Refining an antibody Fv against a Clostridium ORF6C domain-containing protein

The target is an ORF6C domain-containing protein from an unclassified Clostridium, or possibly one domain of it: MSLIREAVEEIYSHIKRKTFKIFGEIRTAAYVKFCRDVQFDIDSQIKREYGVSSFWEFETEDLADVHDFIDCYTLTRYLDEKIRKEK

The starting Fv, numbered sequentially along each chain: VH: QVQLQQSGPEDVKPGASVKISCKASGYDYLFFYTDDNWVKQSPGKGLEWLAHIDDPYLPLYNPSLKSRATLTVDKSSSTVYLELRSLTSEDSSVYYCARDVSPSPHDKKVYWGQGTTVTVSS VL: DIVMTQTPSSLPVSLGDQASISCRSSQSLLLLLIPVIHEWYLQKPGQSPKLLIYKVSNRSSGVPDRFSGSGSGTDFTLKISRVEAEDLGIYYCFQESAKGDTFGAGTKLELK

In silico complex, binder last:
């Protein structure tokens, strides 16, 4: 059954879309330089919040909460300052 | 260990299209924060960047392609495709795929396919 | 329309020499054309390219510390402190920017 694989792929896809939205849905110099930093920060915060080491550990009933968490993500002060310094 | 396997050589006539595949093997989680690139190298020439895709919704193409190229991604098979249309003899080259993989925000690995030779001859 | 100009186009050396390769991006009135990510690749005959340096100065895994990258803005340099036979080949600089990606024309490092 590939259901869990598709669910995991959708979590990653949502993280990528959220990251692009944070940069204004435009490929900016800041996006090119820092998109990985933001993607990994969201990834890490999900894992800490839910006490998992991998998205493969999620069950189907967890998925709505995980997606809501991604939607509510905001930049840390550290990342916000680094990104603001890059035009 | 990540490996990129490209589809085999193509012999075509001017005006035709080709669709080159680039399939990754290895553990999937390494590819979720990846950028895929396509690179052209004509015989005895340097490297020319053709296209970059990090999300199916945001491909970026070299203007030299004149809108003749399309990148697509099949995430379920870890395969990226480059379609080139309206081929001329100037498109005869080796085409490489290259996948940038980020194991962490401060690390980078780049995996290259073996190359696909495209020959456009009348 | 960022152009990456590499100099020299050919660099003949003796083994043990120091080597220096320059990469300069074109300057534009539009700030979006200034390179954001800078890298160096080596391609040996009959092989796919290999990443040497990323983010201007970081060596990729397995790259000897005789390779060093430096630069900022539009001017970038690759140095090899003591050239060895395995270092021969064509070196390319590469930039990634908001407008797209570009390789330099290459520098052939070859024996005298």
């Amino acid at each position: 059954m590939s259901l869990i694989r598709e669910a995991v792929e959708e979590i990653y896809s949502h993280i990528k879309r959220k990251t692009f939205k944070i940069f204004g849905e435009i490929r900016t110099a800041a996006y090119v330089k820092f998109c990985r930093d933001v993607q990994f920060d969201i990834d890490s915060q999900i894992k800490r919040e839910y006490g998992v080491s991998s998205f493969w550990e999620f069950e189907t009933e967890d998925l709505a909460d995980v997606h809501d968490f991604i939607d509510c993500y905001t930049l840390t002060r550290y990342l916000d300052e680094k990104i603001r310094k890059e035009k | 260990q990540v490996q990129l396997q490209q589809s085999g050589p193509e012999d075509v006539k001017p005006g035709a299209s080709v669709k080159i595949s680039c399939k990754a093997s290895g553990y999937d989680y390494l590819f979720f924060y990846t950028d895929d690139n396509w690179v052209k190298q004509s015989p005895g020439k340097g490297l020319e960047w053709l296209a970059h895709i990090d999300d199916p919704y945001l491909p970026l193409y070299n203007p030299s392609l004149k809108s003749r190229a399309t990148l697509t991604v099949d995430k379920s098979s870890s395969t990226v495709y480059l379609e080139l249309r309206s081929l001329t003899s100037e498109d005869s080259s080796v085409y490489y795929c290259a996948r940038d993989v980020s194991p962490s925000p401060h690390d980078k690995k780049v995996y290259w396919g073996q190359g696909t030779t495209v020959t456009v001859s009348s | 329309d960022i152009v990456m100009t590499q100099t020299p186009s050919s660099l003949p050396v003796s083994l043990g020499d120091q080597a220096s390769i320059s990469c300069r991006s074109s300057q534009s009135l539009l700030l979006l054309l200034i390179p954001v990510i800078h890298e160096w690749y080596l391609q040996k005959p009959g092989q796919s390219p290999k990443l040497l340096i990323y983010k201007v100065s970081n060596r990729s895994s397995g790259v000897p510390d005789r390779f060093s990258g430096s630069g900022s803005g539009t001017d970038f340099t690759l140095k090899i402190s003591r050239v060895e036979a395995e270092d021969l080949g064509i070196y390319y600089c590469f930039q990634e920017s908001a407008k797209g990606d570009t390789f330099g024309a290459g520098t052939k490092l070859e024996l005298k």

All structures and outcomes below are computed from a structural model, so they are plausible predictions that no measurement has confirmed.

Round 1. The swap is VH Asp28Ser in CDR-H1, where the aspartate has no stable contact with the target. The score is essentially unchanged, and the starting design remains the current lead. Serine finds no lasting partner either, which probably explains why removing the charge matters so little.

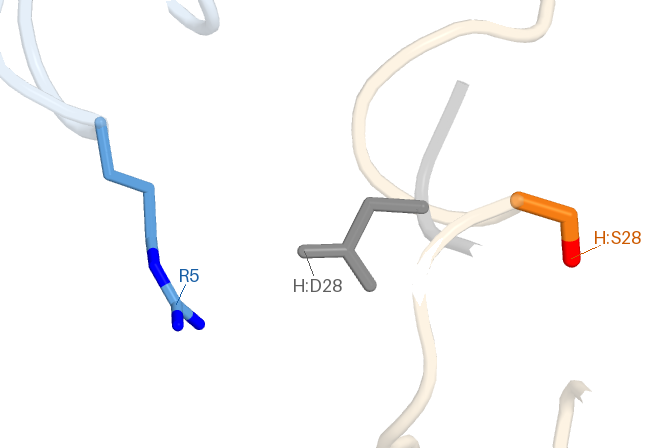
VH Asp28Ser and target Arg5, with the old side chain in gray, the new one in orange and the target in blue. Each close-up shows one of several predicted models, with close polar atoms joined by dashes; the text follows the consensus of the predictions, so the two can differ.

Round 2. VH Phe32Met and Tyr33Arg in CDR-H1 are combined with VL Gly100Phe in CDR-L3. VH Phe32 rests against target Tyr12. VH Tyr33 lies against target Tyr12, Ile15, Arg36, Gln39, Phe40 and Asp43, hydrogen bonding to Asp43 and, through the backbone, to Arg36. VL Gly100 has no regular partner. The modelled interaction gets weaker, and the swaps are dropped. The pose shifts: methionine takes over part of the tyrosine's site, arginine only grazes target Lys16, and the new phenylalanine stays unengaged. VH Lys108 also comes near the like-charged target Arg36. Losing the aromatic ring at VH 33 is a likely cause, though it is not tested alone.

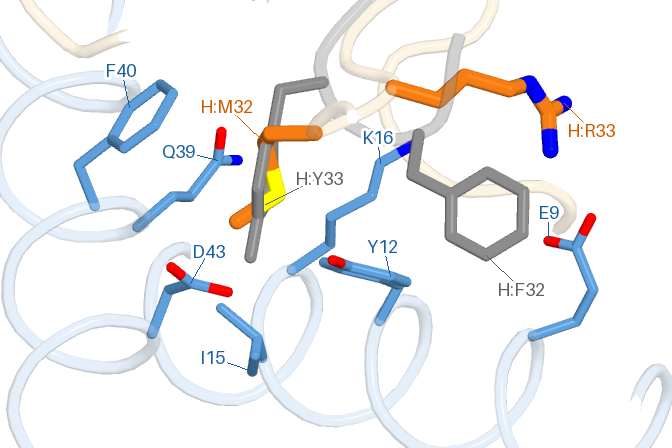
VH Tyr33Arg and Phe32Met, with target residues including Tyr12, Lys16, Phe40 and Asp43.

Round 3. VH Asp55Gln alters a CDR-H2 residue that just brushes target Lys16. Predicted affinity holds about level, so the current lead stays. Glutamine hydrogen bonds to target Tyr31, while VH Asp54 trades its own bond to that tyrosine for a salt bridge with target Arg27. VL Val36 loses its packing on target Ala29 and Val32. The gains and losses appear to cancel.

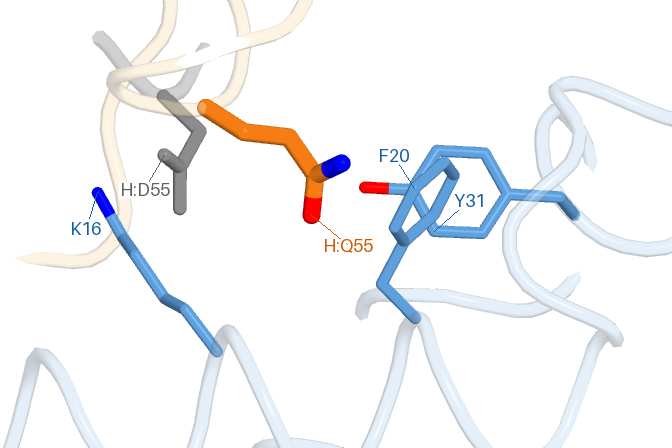
VH Asp55Gln with target Lys16, Phe20 and Tyr31.

Round 4. VH Leu60Gln replaces a CDR-H2 leucine that leans on target Arg27. The variant is comparable by the score and is not kept. Glutamine preserves the packing and adds a hydrogen bond to Arg27. Polar groups must give up water to pair with each other, which may be why the extra bond brings no clear benefit.

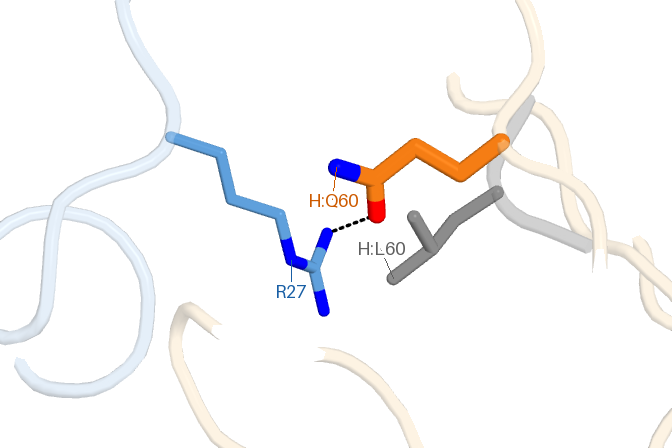
VH Leu60Gln with target Arg27.

Round 5. VH Phe31Leu and Thr34Gly in CDR-H1 come with VL Leu33Asp in CDR-L1. Of the old residues, only the threonine engages the target consistently, through a backbone hydrogen bond to Arg36. The combination is expected to enhance affinity, and all three swaps enter the current lead. VH Leu31 settles against target Val8, Glu9 and Tyr12, VH Gly34 skims Arg36, and VL Asp33 has no stable contact. Elsewhere, VH Pro56 meets target Phe20 and VH Asp100 forms a salt bridge with Arg36, while the VH Tyr33 backbone bond to Arg36 and the VL Glu96 bridge to target Arg27 disappear. A more flexible loop may help leucine reach the target helix, but no single swap can be credited.

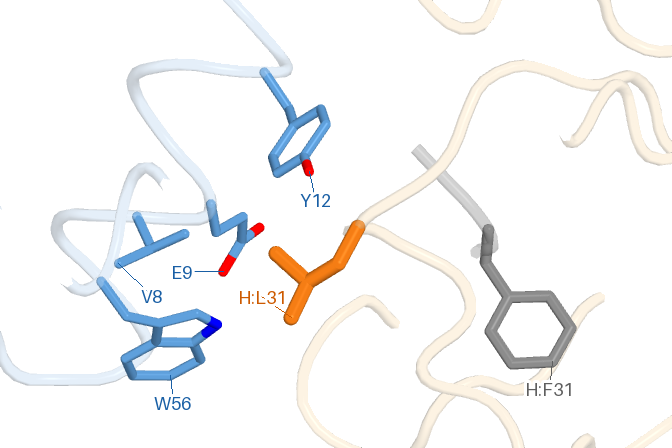
VH Phe31Leu with target Val8, Glu9, Tyr12 and Trp56, the old binder overlaid on the new pose.

Round 6. CDR-H1 receives VH Leu30Thr, Leu31Phe and Tyr33Asn. Leu30 lightly touches target Arg5, Tyr12 and Lys16, Leu31 covers target Val8, Glu9 and Tyr12, and Tyr33 fills its broad site, now including Lys16. The result is far inferior by the score and is discarded. In a shifted pose, threonine grazes Tyr12, phenylalanine has no stable contact, and asparagine makes only backbone hydrogen bonds to target Lys16 and Arg36. The salt bridge from VH Asp35 to Arg36 also breaks. Asparagine is probably too small and polar to replace the ring, and losing Leu31 may contribute.

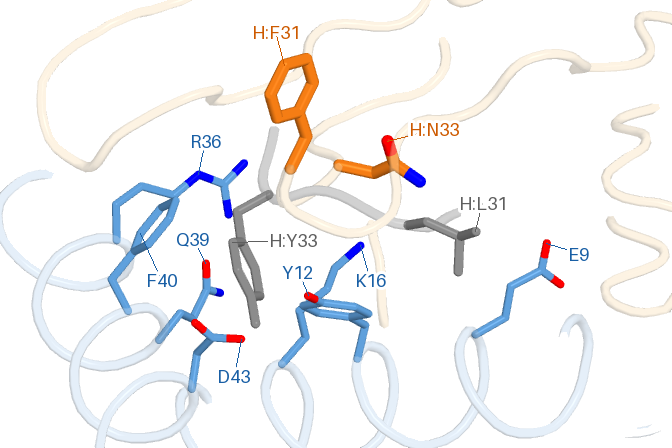
VH Tyr33Asn and Leu31Phe, with target residues including Tyr12, Lys16, Arg36 and Asp43.

Round 7. VH Asp54Gln in CDR-H2 joins VL Ser97Tyr and Ala98Asp in CDR-L3. The old aspartate forms a salt bridge with target Arg27, both VL residues make backbone hydrogen bonds to that arginine, and the alanine also touches target Thr28. These swaps are expected to reduce affinity and are left behind. The backbone bonds survive, VL Asp98 extends to target Ala29, glutamine packs and hydrogen bonds with target Tyr31, and VL Glu96 regains its bridge to Arg27. The lost charge at VH 54 may outweigh these additions, although the VL swaps could share the blame.

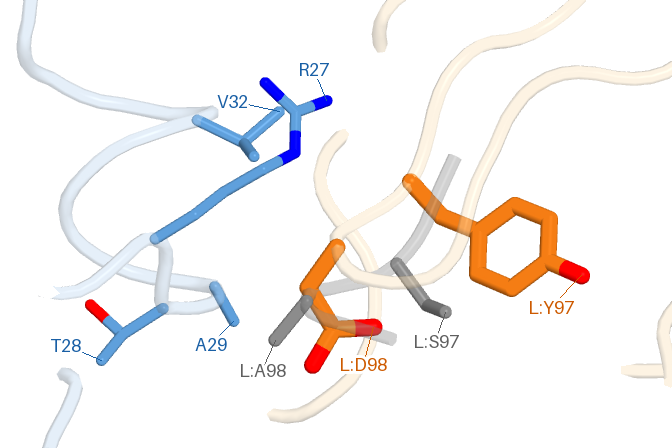
VL Ala98Asp and Ser97Tyr with target Arg27, Thr28, Ala29 and Val32.

Round 8. VH Tyr33Asn is paired with VH Asp54Leu. The tyrosine spans the target surface from Tyr12 to Asp43, and the aspartate pairs with target Arg27. The modelled interaction gets much weaker, so the current lead stands. The model cannot place this variant reliably, leaving no new contacts to interpret. Removing both aromatic packing and a salt bridge is a plausible explanation.

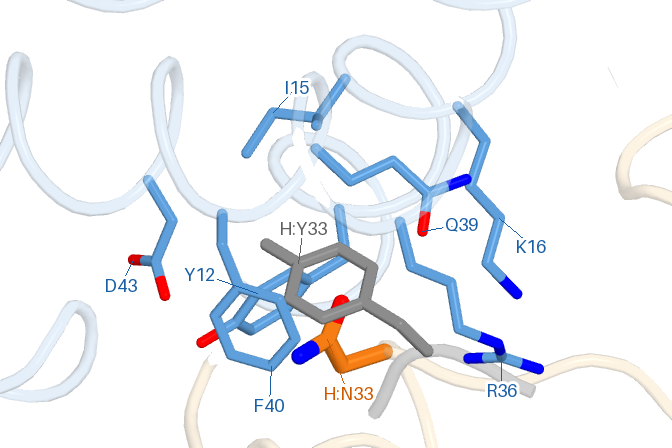
VH Tyr33Asn, with target residues including Tyr12, Ile15, Phe40 and Asp43.

Round 9. VH Asp54Lys alone reverses the charge that pairs with target Arg27. The variant is inferior by the score and is set aside. Lysine lies against target Tyr31 but brings its positive charge near target Arg36. VL Glu96 recovers its bridge to Arg27, evidently without making up the difference. This isolated swap suggests that the nearby arginines favor an acid at VH 54.

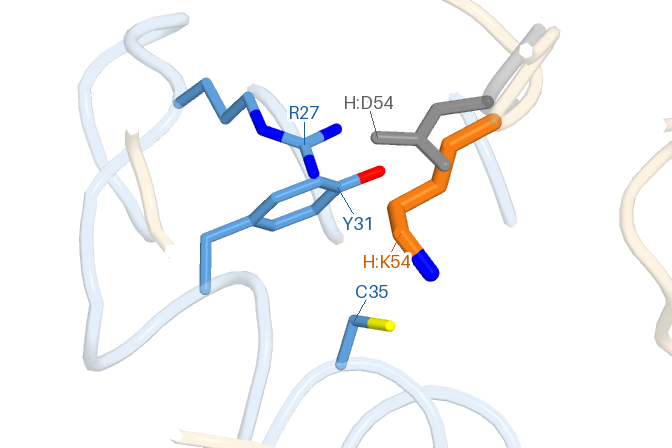
VH Asp54Lys with target Arg27, Tyr31 and Cys35.

Round 10. VH Tyr33Val comes with VL Ile37Leu in CDR-L1. The tyrosine packs widely and hydrogen bonds to target Asp43, while the isoleucine touches target Val32. The pair is expected to reduce affinity sharply and is not adopted. Leucine keeps the Val32 contact, but valine makes only a backbone hydrogen bond to target Lys16. The pose shifts, VH Phe32 moves onto target Ile15, Gln39 and Phe40, and VH Asp35 loses its bridge to Arg36. Hydrophobicity alone seems insufficient at VH 33, since valine lacks tyrosine's reach and hydroxyl.

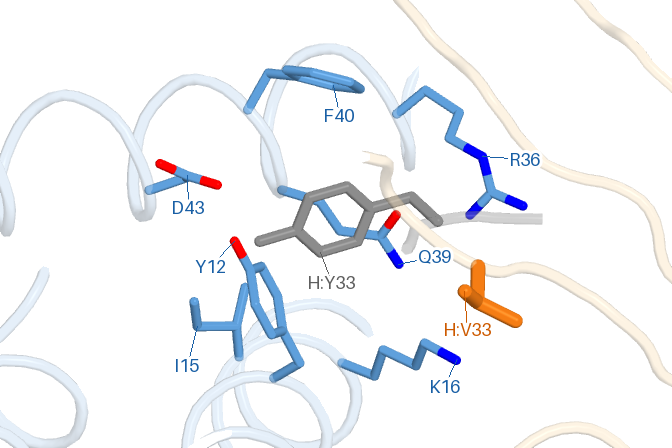
VH Tyr33Val, with target residues including Ile15, Lys16, Gln39 and Phe40.

Round 11. VH Asp54Arg and VL Glu96Arg make two acidic positions basic. The aspartate bridges to target Arg27, and the CDR-L3 glutamate only brushes Arg27 and Val32. By the score the variant is far inferior, and neither swap is kept. VH Arg54 packs against target Tyr31 and Cys35 and hydrogen bonds to the backbone of Tyr31 and Val32, but sits close to target Arg36. VL Arg96 similarly approaches Arg27. Repulsion at both sites probably overwhelms the added contacts.

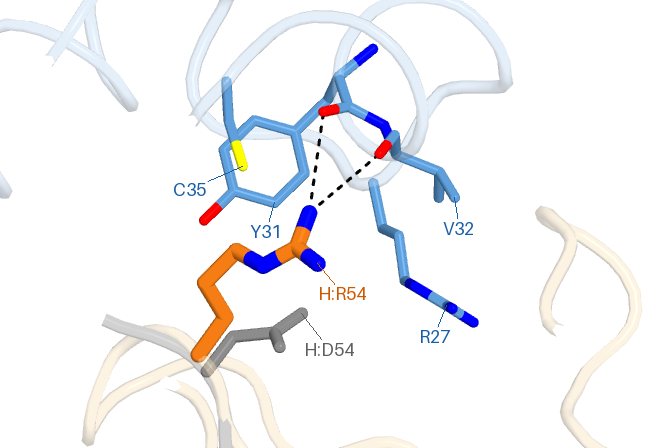
VH Asp54Arg with target Arg27, Tyr31, Val32 and Cys35.

Round 12. The swaps are VH Tyr33Gly, VH Asp55Thr and VL Ile37Val. Tyr33 occupies its site around target Tyr12 and Phe40. Asp55 now packs and forms a salt bridge with target Lys16, with a backbone hydrogen bond to target Tyr31, and Ile37 touches target Val32. The modelled interaction becomes far weaker, leaving the current lead in place. No dependable pose emerges. Removing the VH 33 side chain probably does much of the harm, though the other swaps may add to it.

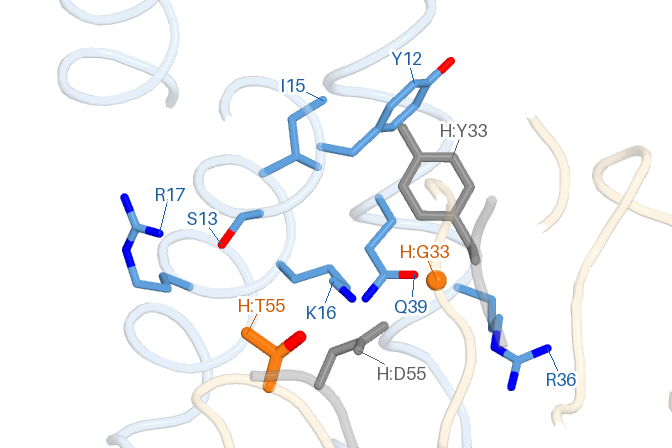
VH Tyr33Gly and Asp55Thr, with target residues including Tyr12, Lys16, Arg17 and Arg36.

Round 13. VL Ile37Leu is now made alone, at the contact with target Val32. Expected affinity hardly moves, and isoleucine is retained. Leucine makes the same contact, so either shape seems acceptable. This points to VH Tyr33Val as the source of the large loss in round 10.

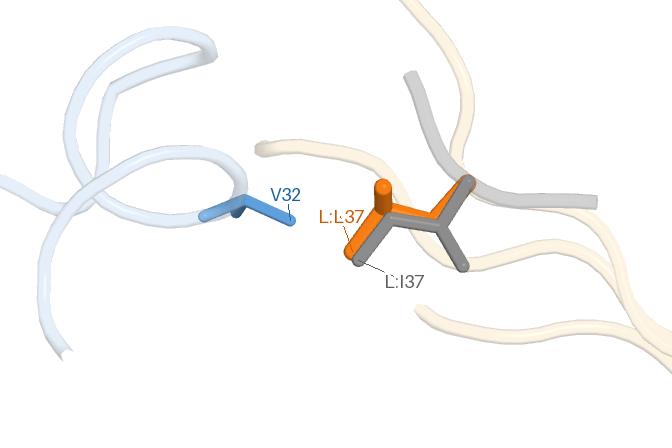
VL Ile37Leu with target Val32.

Round 14. VH Ser102Tyr enlarges a CDR-H3 residue that hydrogen bonds to target Arg36 and touches both Arg36 and Phe40. The modelled interaction gets stronger, and this becomes the current lead. Tyrosine packs against the same pair without the hydrogen bond, and VH Pro105 gains contact with target Asp37. VH Tyr33 and Asp100 lose their contacts with Arg36, and VH His52 loses its bond to target Arg27. A broad ring against arginine and phenylalanine may be worth more than those interactions.

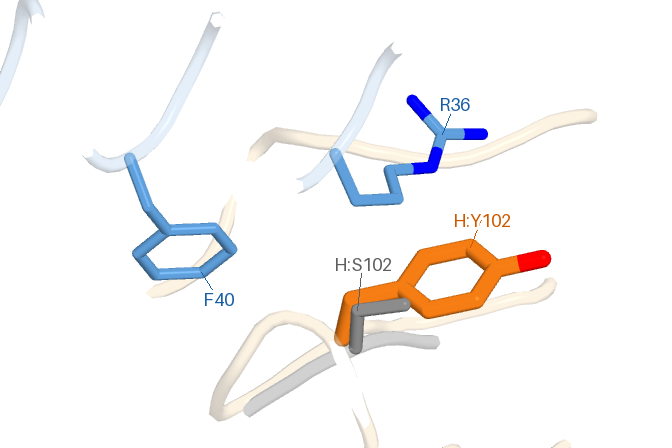
VH Ser102Tyr with target Arg36 and Phe40.

Round 15. VH Asp28Ser and Leu30Gly change two CDR-H1 residues that have no stable target contact in the current lead. The variant is superior by the score, and both swaps are carried forward. Serine hydrogen bonds to target Arg5, glycine skims target Glu9 and Tyr12, and VH Leu31 adds packing on Arg5. Because Asp28Ser was neutral in round 1, any benefit from it likely depends on context, perhaps on glycine letting the loop approach the helix.

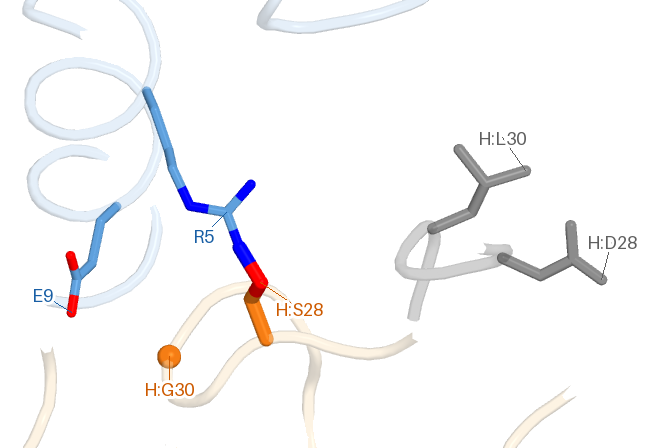
VH Leu30Gly and Asp28Ser with target Arg5 and Glu9, the old binder overlaid on the new pose.

Round 16. VH Gly30Met and Gly34Pro replace two CDR-H1 glycines, the first lightly touching target Glu9 and Tyr12, the second target Arg36. Together they are expected to reduce affinity greatly, so the glycines stay. Methionine reaches target Trp56 and proline makes a backbone hydrogen bond to target Lys16. Other polar contacts form too, but VH Leu31 leaves target Arg5 and Val8, and VH Phe32 loses its backbone bond to Lys16. Added bulk and proline's rigidity may distort the loop, though their effects cannot be separated.

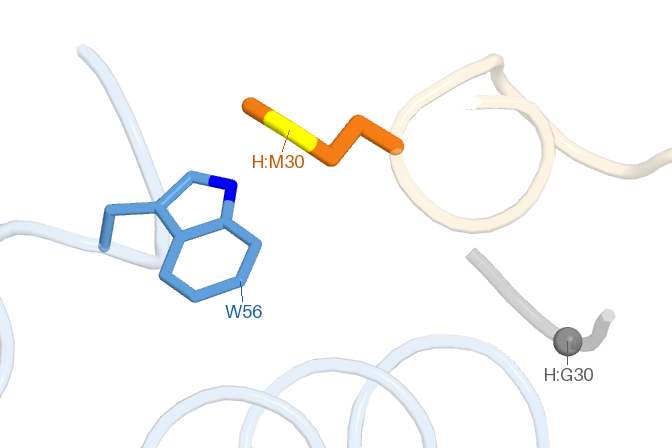
VH Gly30Met with target Trp56, the old binder overlaid on the new pose.

Round 17. VH Tyr29Ser and Leu31Asp alter the same loop. Tyr29 grazes target Glu9, whereas Leu31 lies against target Arg5, Val8, Glu9, Tyr12 and Trp56. The modelled interaction is about as strong as before, and the current lead is retained. Aspartate only brushes Tyr12, and VH Tyr33 loses some packing. However, serine hydrogen bonds to Trp56, VH Gly26 makes a backbone bond to Arg5, and VH Tyr27 covers Arg5 and Trp56. These neighbors apparently compensate for the leucine.

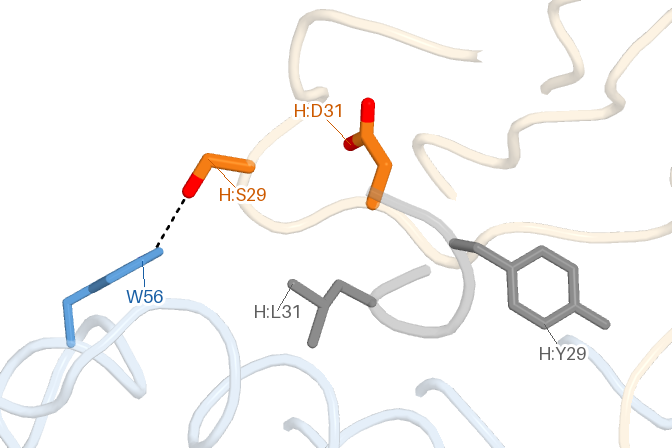
VH Leu31Asp and Tyr29Ser with target Trp56, the old binder overlaid on the new pose.

The best design is the lead from round 15, far superior to the start by the score and with a confidently predicted interface. It carries VH Asp28Ser, Leu30Gly, Phe31Leu, Thr34Gly and Ser102Tyr, plus VL Leu33Asp: VH: QVQLQQSGPEDVKPGASVKISCKASGYSYGLFYGDDNWVKQSPGKGLEWLAHIDDPYLPLYNPSLKSRATLTVDKSSSTVYLELRSLTSEDSSVYYCARDVYPSPHDKKVYWGQGTTVTVSS VL: DIVMTQTPSSLPVSLGDQASISCRSSQSLLLLDIPVIHEWYLQKPGQSPKLLIYKVSNRSSGVPDRFSGSGSGTDFTLKISRVEAEDLGIYYCFQESAKGDTFGAGTKLELK

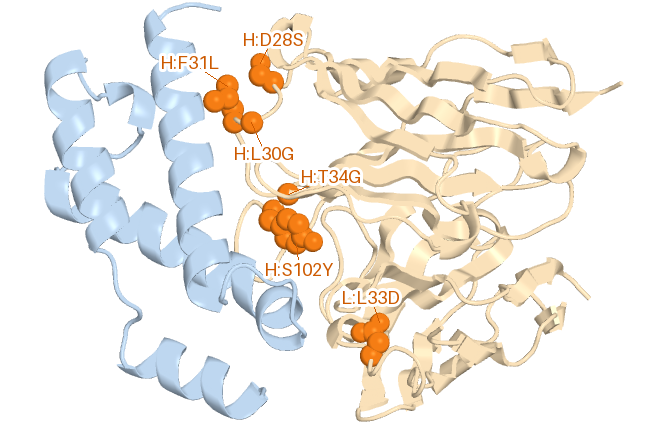
The final complex, with the target in pale blue, the binder in pale orange and side chains that differ from the start as orange spheres.

Above all, the predictions favor tyrosine at VH 33, packed against target Tyr12, Gln39 and Phe40 and hydrogen bonded to Asp43. They also favor acids facing the target's basic residues: in the final model, VH Asp54 bridges to Lys16 and Arg36, and VH Asp35, which was never varied, to Arg36. Tyrosine is preferred to serine at VH 102, beside that same arginine.

In CDR-H1, the favored combination has glycines at VH 30 and 34, serine at 28 and leucine at 31 against the target's N-terminal helix, although neighbors can apparently stand in for the leucine. VL supplies aliphatic side chains at 36 and 37 around target Val32, and backbone hydrogen bonds from 97 and 98 to target Arg27.

The predictions argue against replacing VH Tyr33, placing positive charge near target Arg27 and Arg36, or making the two CDR-H1 glycine positions bulky and rigid together. An added hydrogen bond is not enough reason to keep a swap, since several appear here with no predicted gain in affinity.